# Fitting an antibody to a DUF2383 domain-containing protein

This site on a DUF2383 domain-containing protein mixes greasy side chains with polar and acidic ones, across several helices and a loop bearing a tryptophan. An antibody must cover the nonpolar surface without stranding polar groups away from water or a bonding partner. All structures and outcomes here are computed predictions, not experimental measurements.

Target sequence: MPEHNASADEEVLSDLAHKLVDQVALYGVAKDRARDPRVVDAIQRAKLARAELLQEISGKIWMQDMTAIDQGTKLGSAHKAFQRLRDMSDANDDAVIDEVERGEDYLRERVANAGHDVRLSAHTRNYLQTVVSRIERTLDEVRDLRKSL

Starting antibody variable domains: VH: EVQLQESGPSLVKPSQTLSLTCSVTGDSISSLAWSWIRKFPGNKLEYMGYIFILGFTNYHPSLKSRISITRDTSKNQYYLQLNSVTTEDTATYYCARGGLDYWGQGTSVTVSS VL: DIVLTQSPATLSVTPGDSVSLSCRASQSIEEYLHWYQQKSHESPRLLIKYASELLSGIPSRFSGSGSGTDFTLSINSVETEDFGMYFCQQSRELPATFGGGTKLEIK

Co-folded model of the target and the binder:
């Protein structure tokens, strides 16, 4: 596709929005499985940061490909993460931190890869770079938290 | 196949609240965005706003003080509420999916005493 | 708000003619311009998104071009089913806005 175009920007941002919906829901479940107040607080901050990001994106999206997004969520790794958290019988701070780190790292990889799409405007590529940086900050916080446990 | 259908009163008195329902089949309203648009006499179209995933909304600034878009995902319906209507709100009201690729058939609303 | 000005307001043609409909934006909207057709007693129908992307199922006689502020919808060899209203709409900036429409009618 030779044109750098708005359709590609909206496609990528819509896909990110759907992944963020899954992240926000996942972190809600993860928070319920944490016991240490520091872990609970860290998950809550991560959840709020992803909800804030989703709200920003909602002001940027006009058209959405419902078919592509629906397929992604049915087959994504978020489904397996929900199953692992749901199958826990007791609170487990280490396992919860593992799921948050895995979720953030997955999101970072997907956003970074999307940022290489040559069809995107420079505007959107620059925005995605800021999203990567925000995710990396959360990853640093989660890794530091793990050291203190 | 996605289908949208508007329903509600065809006549509303000035100063009252206009309430419309959009019933959706063939797709879930819990994903992405769902819009309300109206067409005035004289073929002028106005985008009124949308409800987005997680319940976020975005409204036309001129309507922001009196519009509300809500949803009930268990019924697969979303709603328009427009407060303090005047005769200038007389229009055909449409619901539509996000990028306006699927539209309801429209419902005519007259605001008159 | 971004104003979209459509011209002409009315275009009278004979089936078989080729036509161009203009939409001009009050400021650059890049390619964030979409075209709709509305026939009598029907809902609007999305024809073209992002200035030039034809939706599936729309006849190839329809095409769109332009970027920035000046956009054109072209119909090559108008058919009787093409008569009706045509609207442009921008999504570059909220609130999304529509043009005033062009009526395509039989001469």
């Amino acid at each position: 596709m030779p044109e750098h175009n708005a359709s590609a920007d909206e496609e990528v941002l819509s896909d990110l929005a759907h992944k963020l919906v899954d992240q926000v829901a996942l972190y809600g479940v993860a928070k319920d499985r944490a016991r240490d107040p520091r872990v609970v607080d860290a998950i809550q901050r991560a959840k709020l940061a992803r909800a804030e990001l989703l709200q920003e994106i909602s002001g940027k999206i006009w058209m959405q490909d419902m078919t592509a997004i629906d397929q992604g969520t049915k087959l994504g790794s978020a489904h397996k993460a929900f199953q692992r958290l749901r199958d826990m019988s007791d609170a487990n701070d280490d396992a919860v931190i593992d799921e948050v780190e895995r979720g953030e790292d997955y999101l970072r990889e997907r956003v970074a890869n999307a940022g290489h799409d040559v069809r995107l405007s420079a505007h959107t590529r620059n925005y995605l770079q800021t999203v990567v940086s925000r995710i990396e900050r959360t990853l640093d916080e989660v890794r530091d938290l793990r050291k203190s446990l | 196949e996605v289908q949208l259908q508007e329903s509600g009163p065809s006549l509303v008195k000035p100063s009252q609240t206009l309430s419309l329902t959009c019933s959706v089949t063939g797709d879930s309203i819990s994903s992405l965005a769902w819009s309300w648009i109206r067409k005035f006499p004289g073929n002028k179209l106005e985008y009124m706003g949308y409800i987005f995933i997680l319940g976020f909304t975005n409204y036309h600034p001129s309507l922001k003080s009196r519009i509300s878009i809500t949803r009930d995902t268990s019924k697969n319906q979303y709603y328009l509420q427009l407060n303090s209507v005047t005769t200038e709100d007389t229009a055909t009201y449409y619901c539509a999916r996000g990028g306006l690729d699927y539209w309801g058939q429209g419902t005519s609303v007259t605001v008159s005493s | 708000d971004i104003v979209l000005t459509q011209s002409p307001a009315t275009l009278s043609v004979t089936p078989g003619d080729s036509v161009s409909l203009s939409c001009r934006a009050s400021q650059s909207i890049e390619e964030y311009l979409h075209w709709y057709q509305q026939k009598s007693h029907e809902s609007p129908r999305l024809l073209i998104k992002y200035a030039s992307e034809l939706l599936s199922g729309i006849p190839s006689r329809f095409s769109g071009s332009g970027s920035g502020t000046d956009f054109t919808l072209s119909i090559n060899s108008v058919e009787t089913e093409d008569f009706g209203m045509y609207f442009c709409q921008q999504s570059r900036e909220l609130p999304a806005t529509f043009g005033g429409g062009t009526k395509l009618e039989i001469k």

Numbering runs sequentially along each chain, with antibody residues marked heavy or light. Each trial mutates the parent, the best design so far.

## Around the target's tryptophan loop

Q: Heavy G99 grazes target W62 and M63, while light Q89 rests against target W62. What does heavy G99L + light Q89S do?

A: Predicted affinity falls sharply, and the parent stays. No reliable binding pose emerges. Leucine may crowd the loop, or serine may leave a gap, but the two effects cannot be separated.

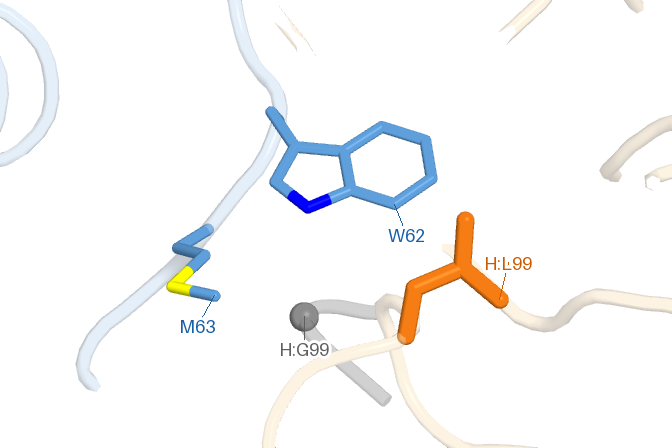
Heavy G99L is laid onto the parent's pose near target W62 and M63, with the old residue gray, the new one orange and target residues blue. The close-ups each come from a single predicted structure, whose polar contacts are dashed; the description keeps to bonds found in a majority of the models.

Q: Light A96 also touches target W62. How does light A96S fare?

A: Predicted affinity falls, so alanine stays. The pose is uncertain, but a small polar side chain may be a poor partner for tryptophan's largely nonpolar ring.

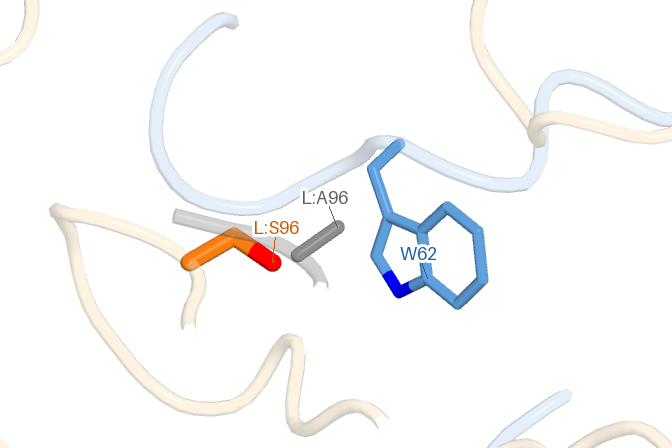
Light A96S is shown beside target W62.

Q: Light S91 and light A96 both contact target W62. What follows from light S91D + light A96G?

A: There is a large fall in predicted affinity, and neither mutation is kept. The complex cannot be modelled with confidence. Burying a charge beside the ring could be costly, as could removing alanine's methyl group.

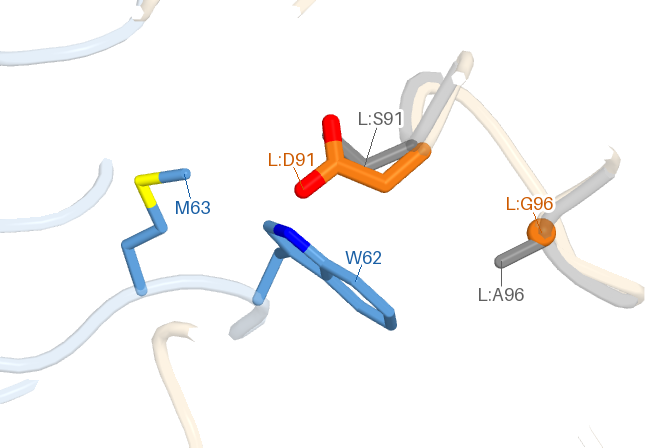
Light S91D + light A96G is laid onto the parent's pose near target W62 and M63.

Q: Light Y50 lies against target A6, S7 and M63 and hydrogen-bonds to target E10. What happens with light Y50L?

A: Predicted affinity falls, and tyrosine remains. No dependable pose shows the new contacts, but leucine lacks both the hydroxyl and the broad ring that probably help tyrosine bridge helix and loop.

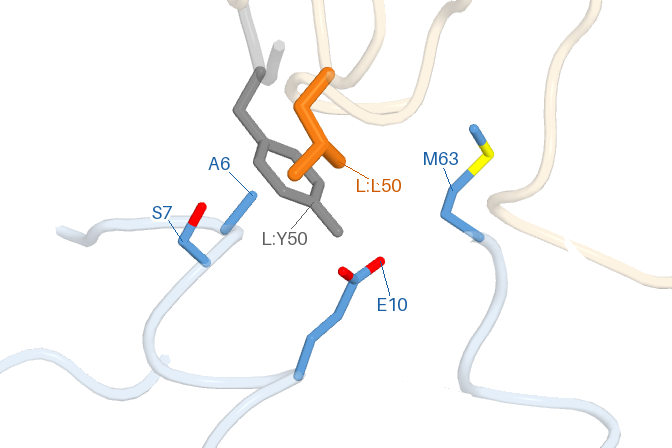
Light Y50L is shown with target A6, S7, E10 and M63.

Q: Heavy Y50 hydrogen-bonds to the backbone of target S58, and heavy G98 just brushes target W62. What does heavy Y50N + heavy G98T do?

A: Predicted affinity rises sharply, making this the parent. Heavy T98 sits against target W62, while heavy N50 has no lasting target contact. Heavy N58 gains hydrogen bonds to target Q55 and S58, heavy L54 reaches target V21, and light H34 loses touch with target W62. Threonine may fill space beside the tryptophan, and removing tyrosine may let neighbours approach, but neither mutation is tested alone.

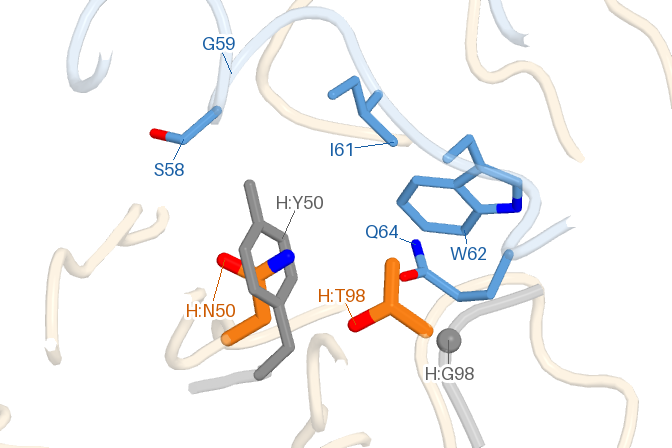
Heavy Y50N + heavy G98T is shown with target S58, G59, I61, W62 and Q64.

Q: Heavy L100 leans on target W62. How does heavy L100E compare?

A: Predicted affinity falls, leaving the parent unchanged. The glutamate touches target M66 and sits near target D65. Trading a nonpolar contact for repulsion between two acids plausibly explains the loss.

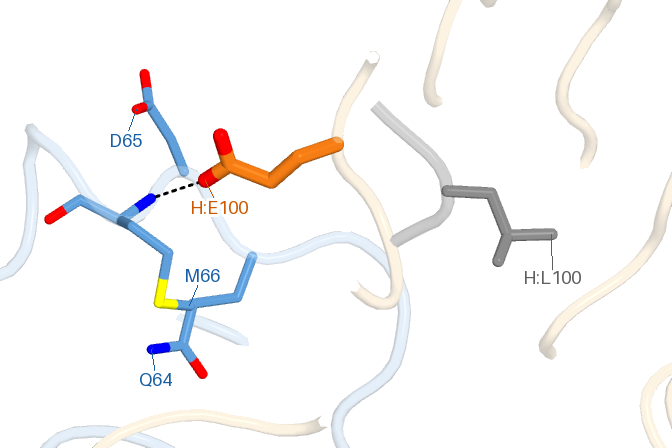
Heavy L100E is shown near target Q64, D65 and M66, with the parent laid onto the new pose.

Q: Heavy I29 makes no consistent target contact, while heavy L100 and light A96 touch target W62. What comes of heavy I29K + heavy L100E + light A96Y?

A: Predicted affinity rises, and all three mutations carry forward. Light Y96 lies against target W62 and hydrogen-bonds to the backbone of target I61. Heavy K29 finds no stable partner on the target, and heavy E100 meets the like-charged target D65. Light H34 and light K49 gain contact with target W62 as heavy Y47 loses it, and heavy-chain contacts with target V21 and Q55 thin out.

Tyrosine is the likeliest contributor because, unlike serine or glycine, it offers a broad ring and a far-reaching hydroxyl. It is not tested alone, however, and the glutamate may simply be tolerated.

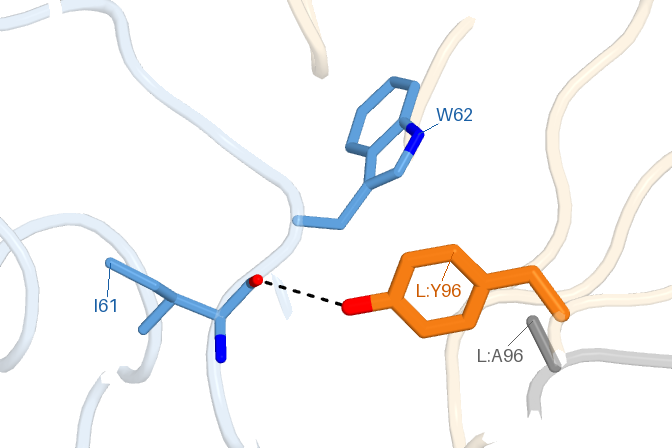
Light A96Y is shown with target I61 and W62.

Q: Heavy G99 now shares a backbone hydrogen bond with target W62, which light S91 also touches. Light Y50 spans target A6, S7, E10, W62 and M63, hydrogen-bonding to the glutamate. What does heavy G99Y + light Y50H + light S91F do?

A: Predicted affinity falls steeply, and the parent stands. No trustworthy pose results. Two added rings may overfill the space around the tryptophan, while histidine may lack tyrosine's reach.

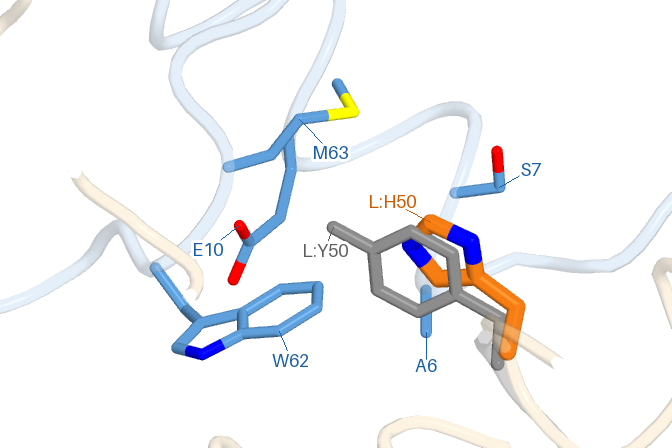
Light Y50H is laid onto the parent's pose near target A6, S7, E10, W62 and M63.

## Along the helices and the loop's edge

Q: Heavy I53 contacts target V21. What is the effect of heavy I53R?

A: Predicted affinity rises, and this variant becomes the parent. Arginine touches the same valine, so the contacts do not explain the gain. Its long hydrocarbon stem may preserve packing while its charge suits an acidic target.

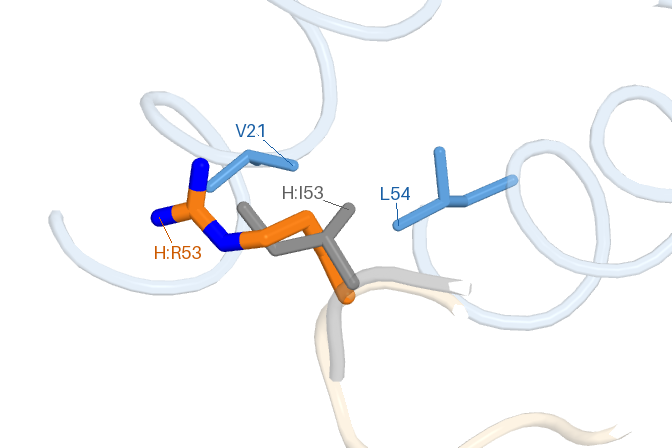
Heavy I53R is shown with target V21 and L54.

Q: Heavy S31 has no regular target partner, light E30 hydrogen-bonds to target H123, and light Y50 bridges the target's first helix and tryptophan loop. How does heavy S31R + light E30D + light Y50P fare?

A: The fall in predicted affinity is large, and all three are discarded. The binding arrangement is unresolved. Proline is a reasonable suspect because it removes tyrosine's ring and hydroxyl and constrains the backbone, though the other mutations may contribute.

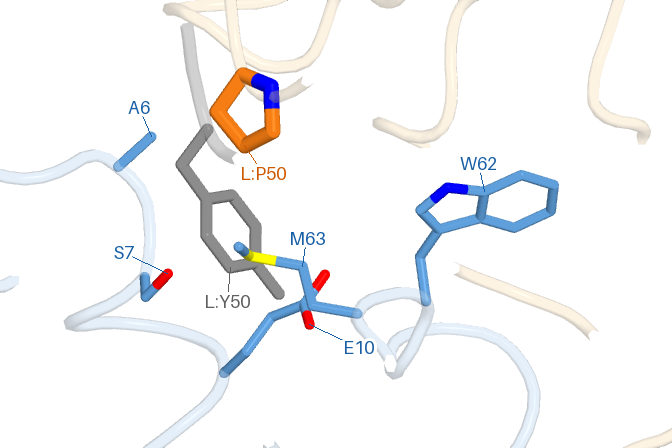
Light Y50P is shown with target A6, S7, E10, W62 and M63.

Q: Heavy F56 covers target A51, L54 and Q55. What happens with heavy F56W?

A: Predicted affinity falls sharply, so phenylalanine stays. Tryptophan keeps those contacts and adds a hydrogen bond to target S58. Other contacts appear elsewhere, but heavy N58 loses its bond to the backbone of target S58, and light E30 loses its bond to target H123. The larger ring may shift the antibody unfavorably, although the contacts do not clearly explain so large a loss.

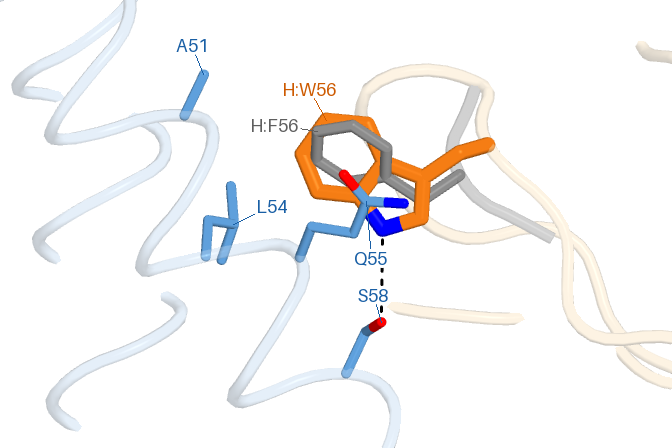
Heavy F56W is shown with target A51, L54, Q55 and S58.

Q: Heavy L32 nestles against target A17, H18 and Q64. What does heavy L32I do?

A: Predicted affinity falls, and leucine is retained. Isoleucine keeps these partners and adds a backbone hydrogen bond to target Q64. Despite further gains nearby, heavy A33 loses its bond to that glutamine, heavy F52 leaves target L54, and light E30 releases target H123. Branching closer to the backbone may disturb the wider fit.

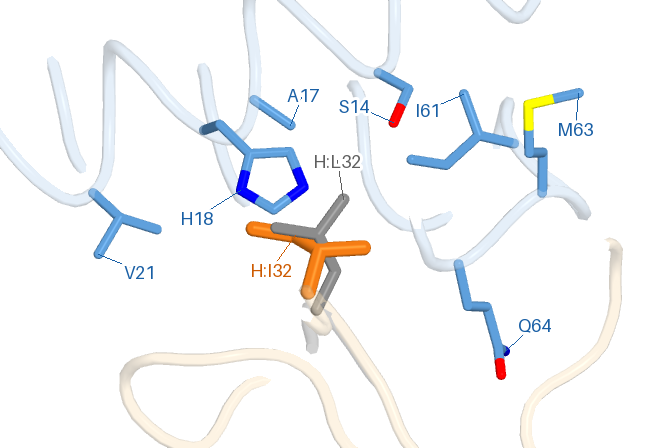
Heavy L32I is shown among target residues including A17, H18 and Q64.

Q: Heavy A33 hydrogen-bonds through its backbone to target Q64. Heavy R97 touches that glutamine and forms a salt bridge with target D65. What follows from heavy A33E + heavy R97Q?

A: Predicted affinity falls far below that of the parent, which is kept. No convincing pose is found. Adding an acid and removing a positive charge near target D65 is probably unfavorable, though each mutation's share is unknown.

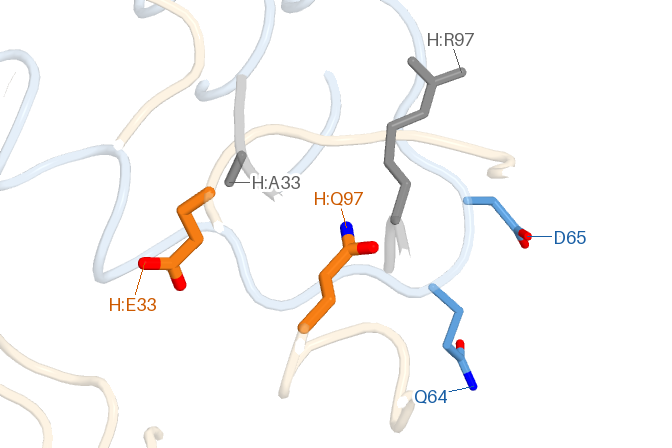
Heavy A33E + heavy R97Q is shown with target Q64 and D65.

Q: Heavy F52 rests on target L54, S58 and I61, while light R92 only skims target H123. How does heavy F52G + light R92Q compare?

A: Predicted affinity falls greatly, and neither mutation is adopted. Heavy G52 holds no persistent target contact, while light Q92 still skims target H123. Hydrogen bonds to target Q55 and G59 appear, but heavy L32 leaves target A17 and H18, and heavy A33 loses its bond to target Q64. Losing the aromatic ring seems the likelier cause, though it is not isolated.

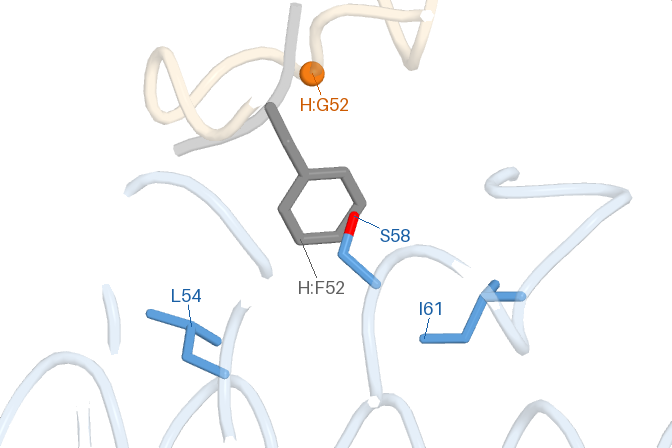
Heavy F52G is shown with target L54, S58 and I61.

## The whole interface

The best design carries heavy I29K + heavy Y50N + heavy I53R + heavy G98T + heavy L100E + light A96Y. Its predicted affinity is far above that of the starting antibody, and its interface is modelled with confidence.

Its sequence: VH: EVQLQESGPSLVKPSQTLSLTCSVTGDSKSSLAWSWIRKFPGNKLEYMGNIFRLGFTNYHPSLKSRISITRDTSKNQYYLQLNSVTTEDTATYYCARTGEDYWGQGTSVTVSS VL: DIVLTQSPATLSVTPGDSVSLSCRASQSIEEYLHWYQQKSHESPRLLIKYASELLSGIPSRFSGSGSGTDFTLSINSVETEDFGMYFCQQSRELPYTFGGGTKLEIK

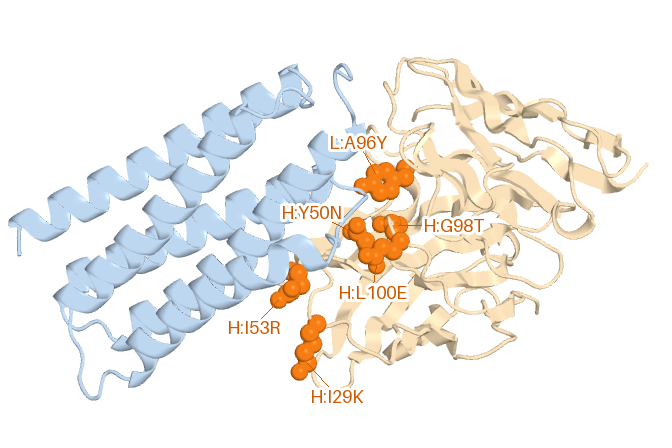
The final complex shows the target in pale blue and the antibody in pale orange, with side chains that differ from the start as orange spheres.

The predictions favor a close fit around target W62: threonine at heavy 98, tyrosine at light 96, and small residues at heavy 99 and light 91. These preferences come from combined mutations, as does the one for the shorter asparagine at heavy 50.

Along the helices, they favor tyrosine at light 50 to bond with target E10, phenylalanines at heavy 52 and 56 over target L54, leucine at heavy 32, and arginine at heavy 53. At the loop's edge, they favor keeping heavy A33 beside target Q64 and the positive heavy R97 beside target D65.

They argue against crowding the tryptophan, adding acids near its loop without compensating changes, and removing the rings at light 50 or heavy 52. An extra hydrogen bond is not enough, since even a conservative mutation that gains one can lower predicted affinity.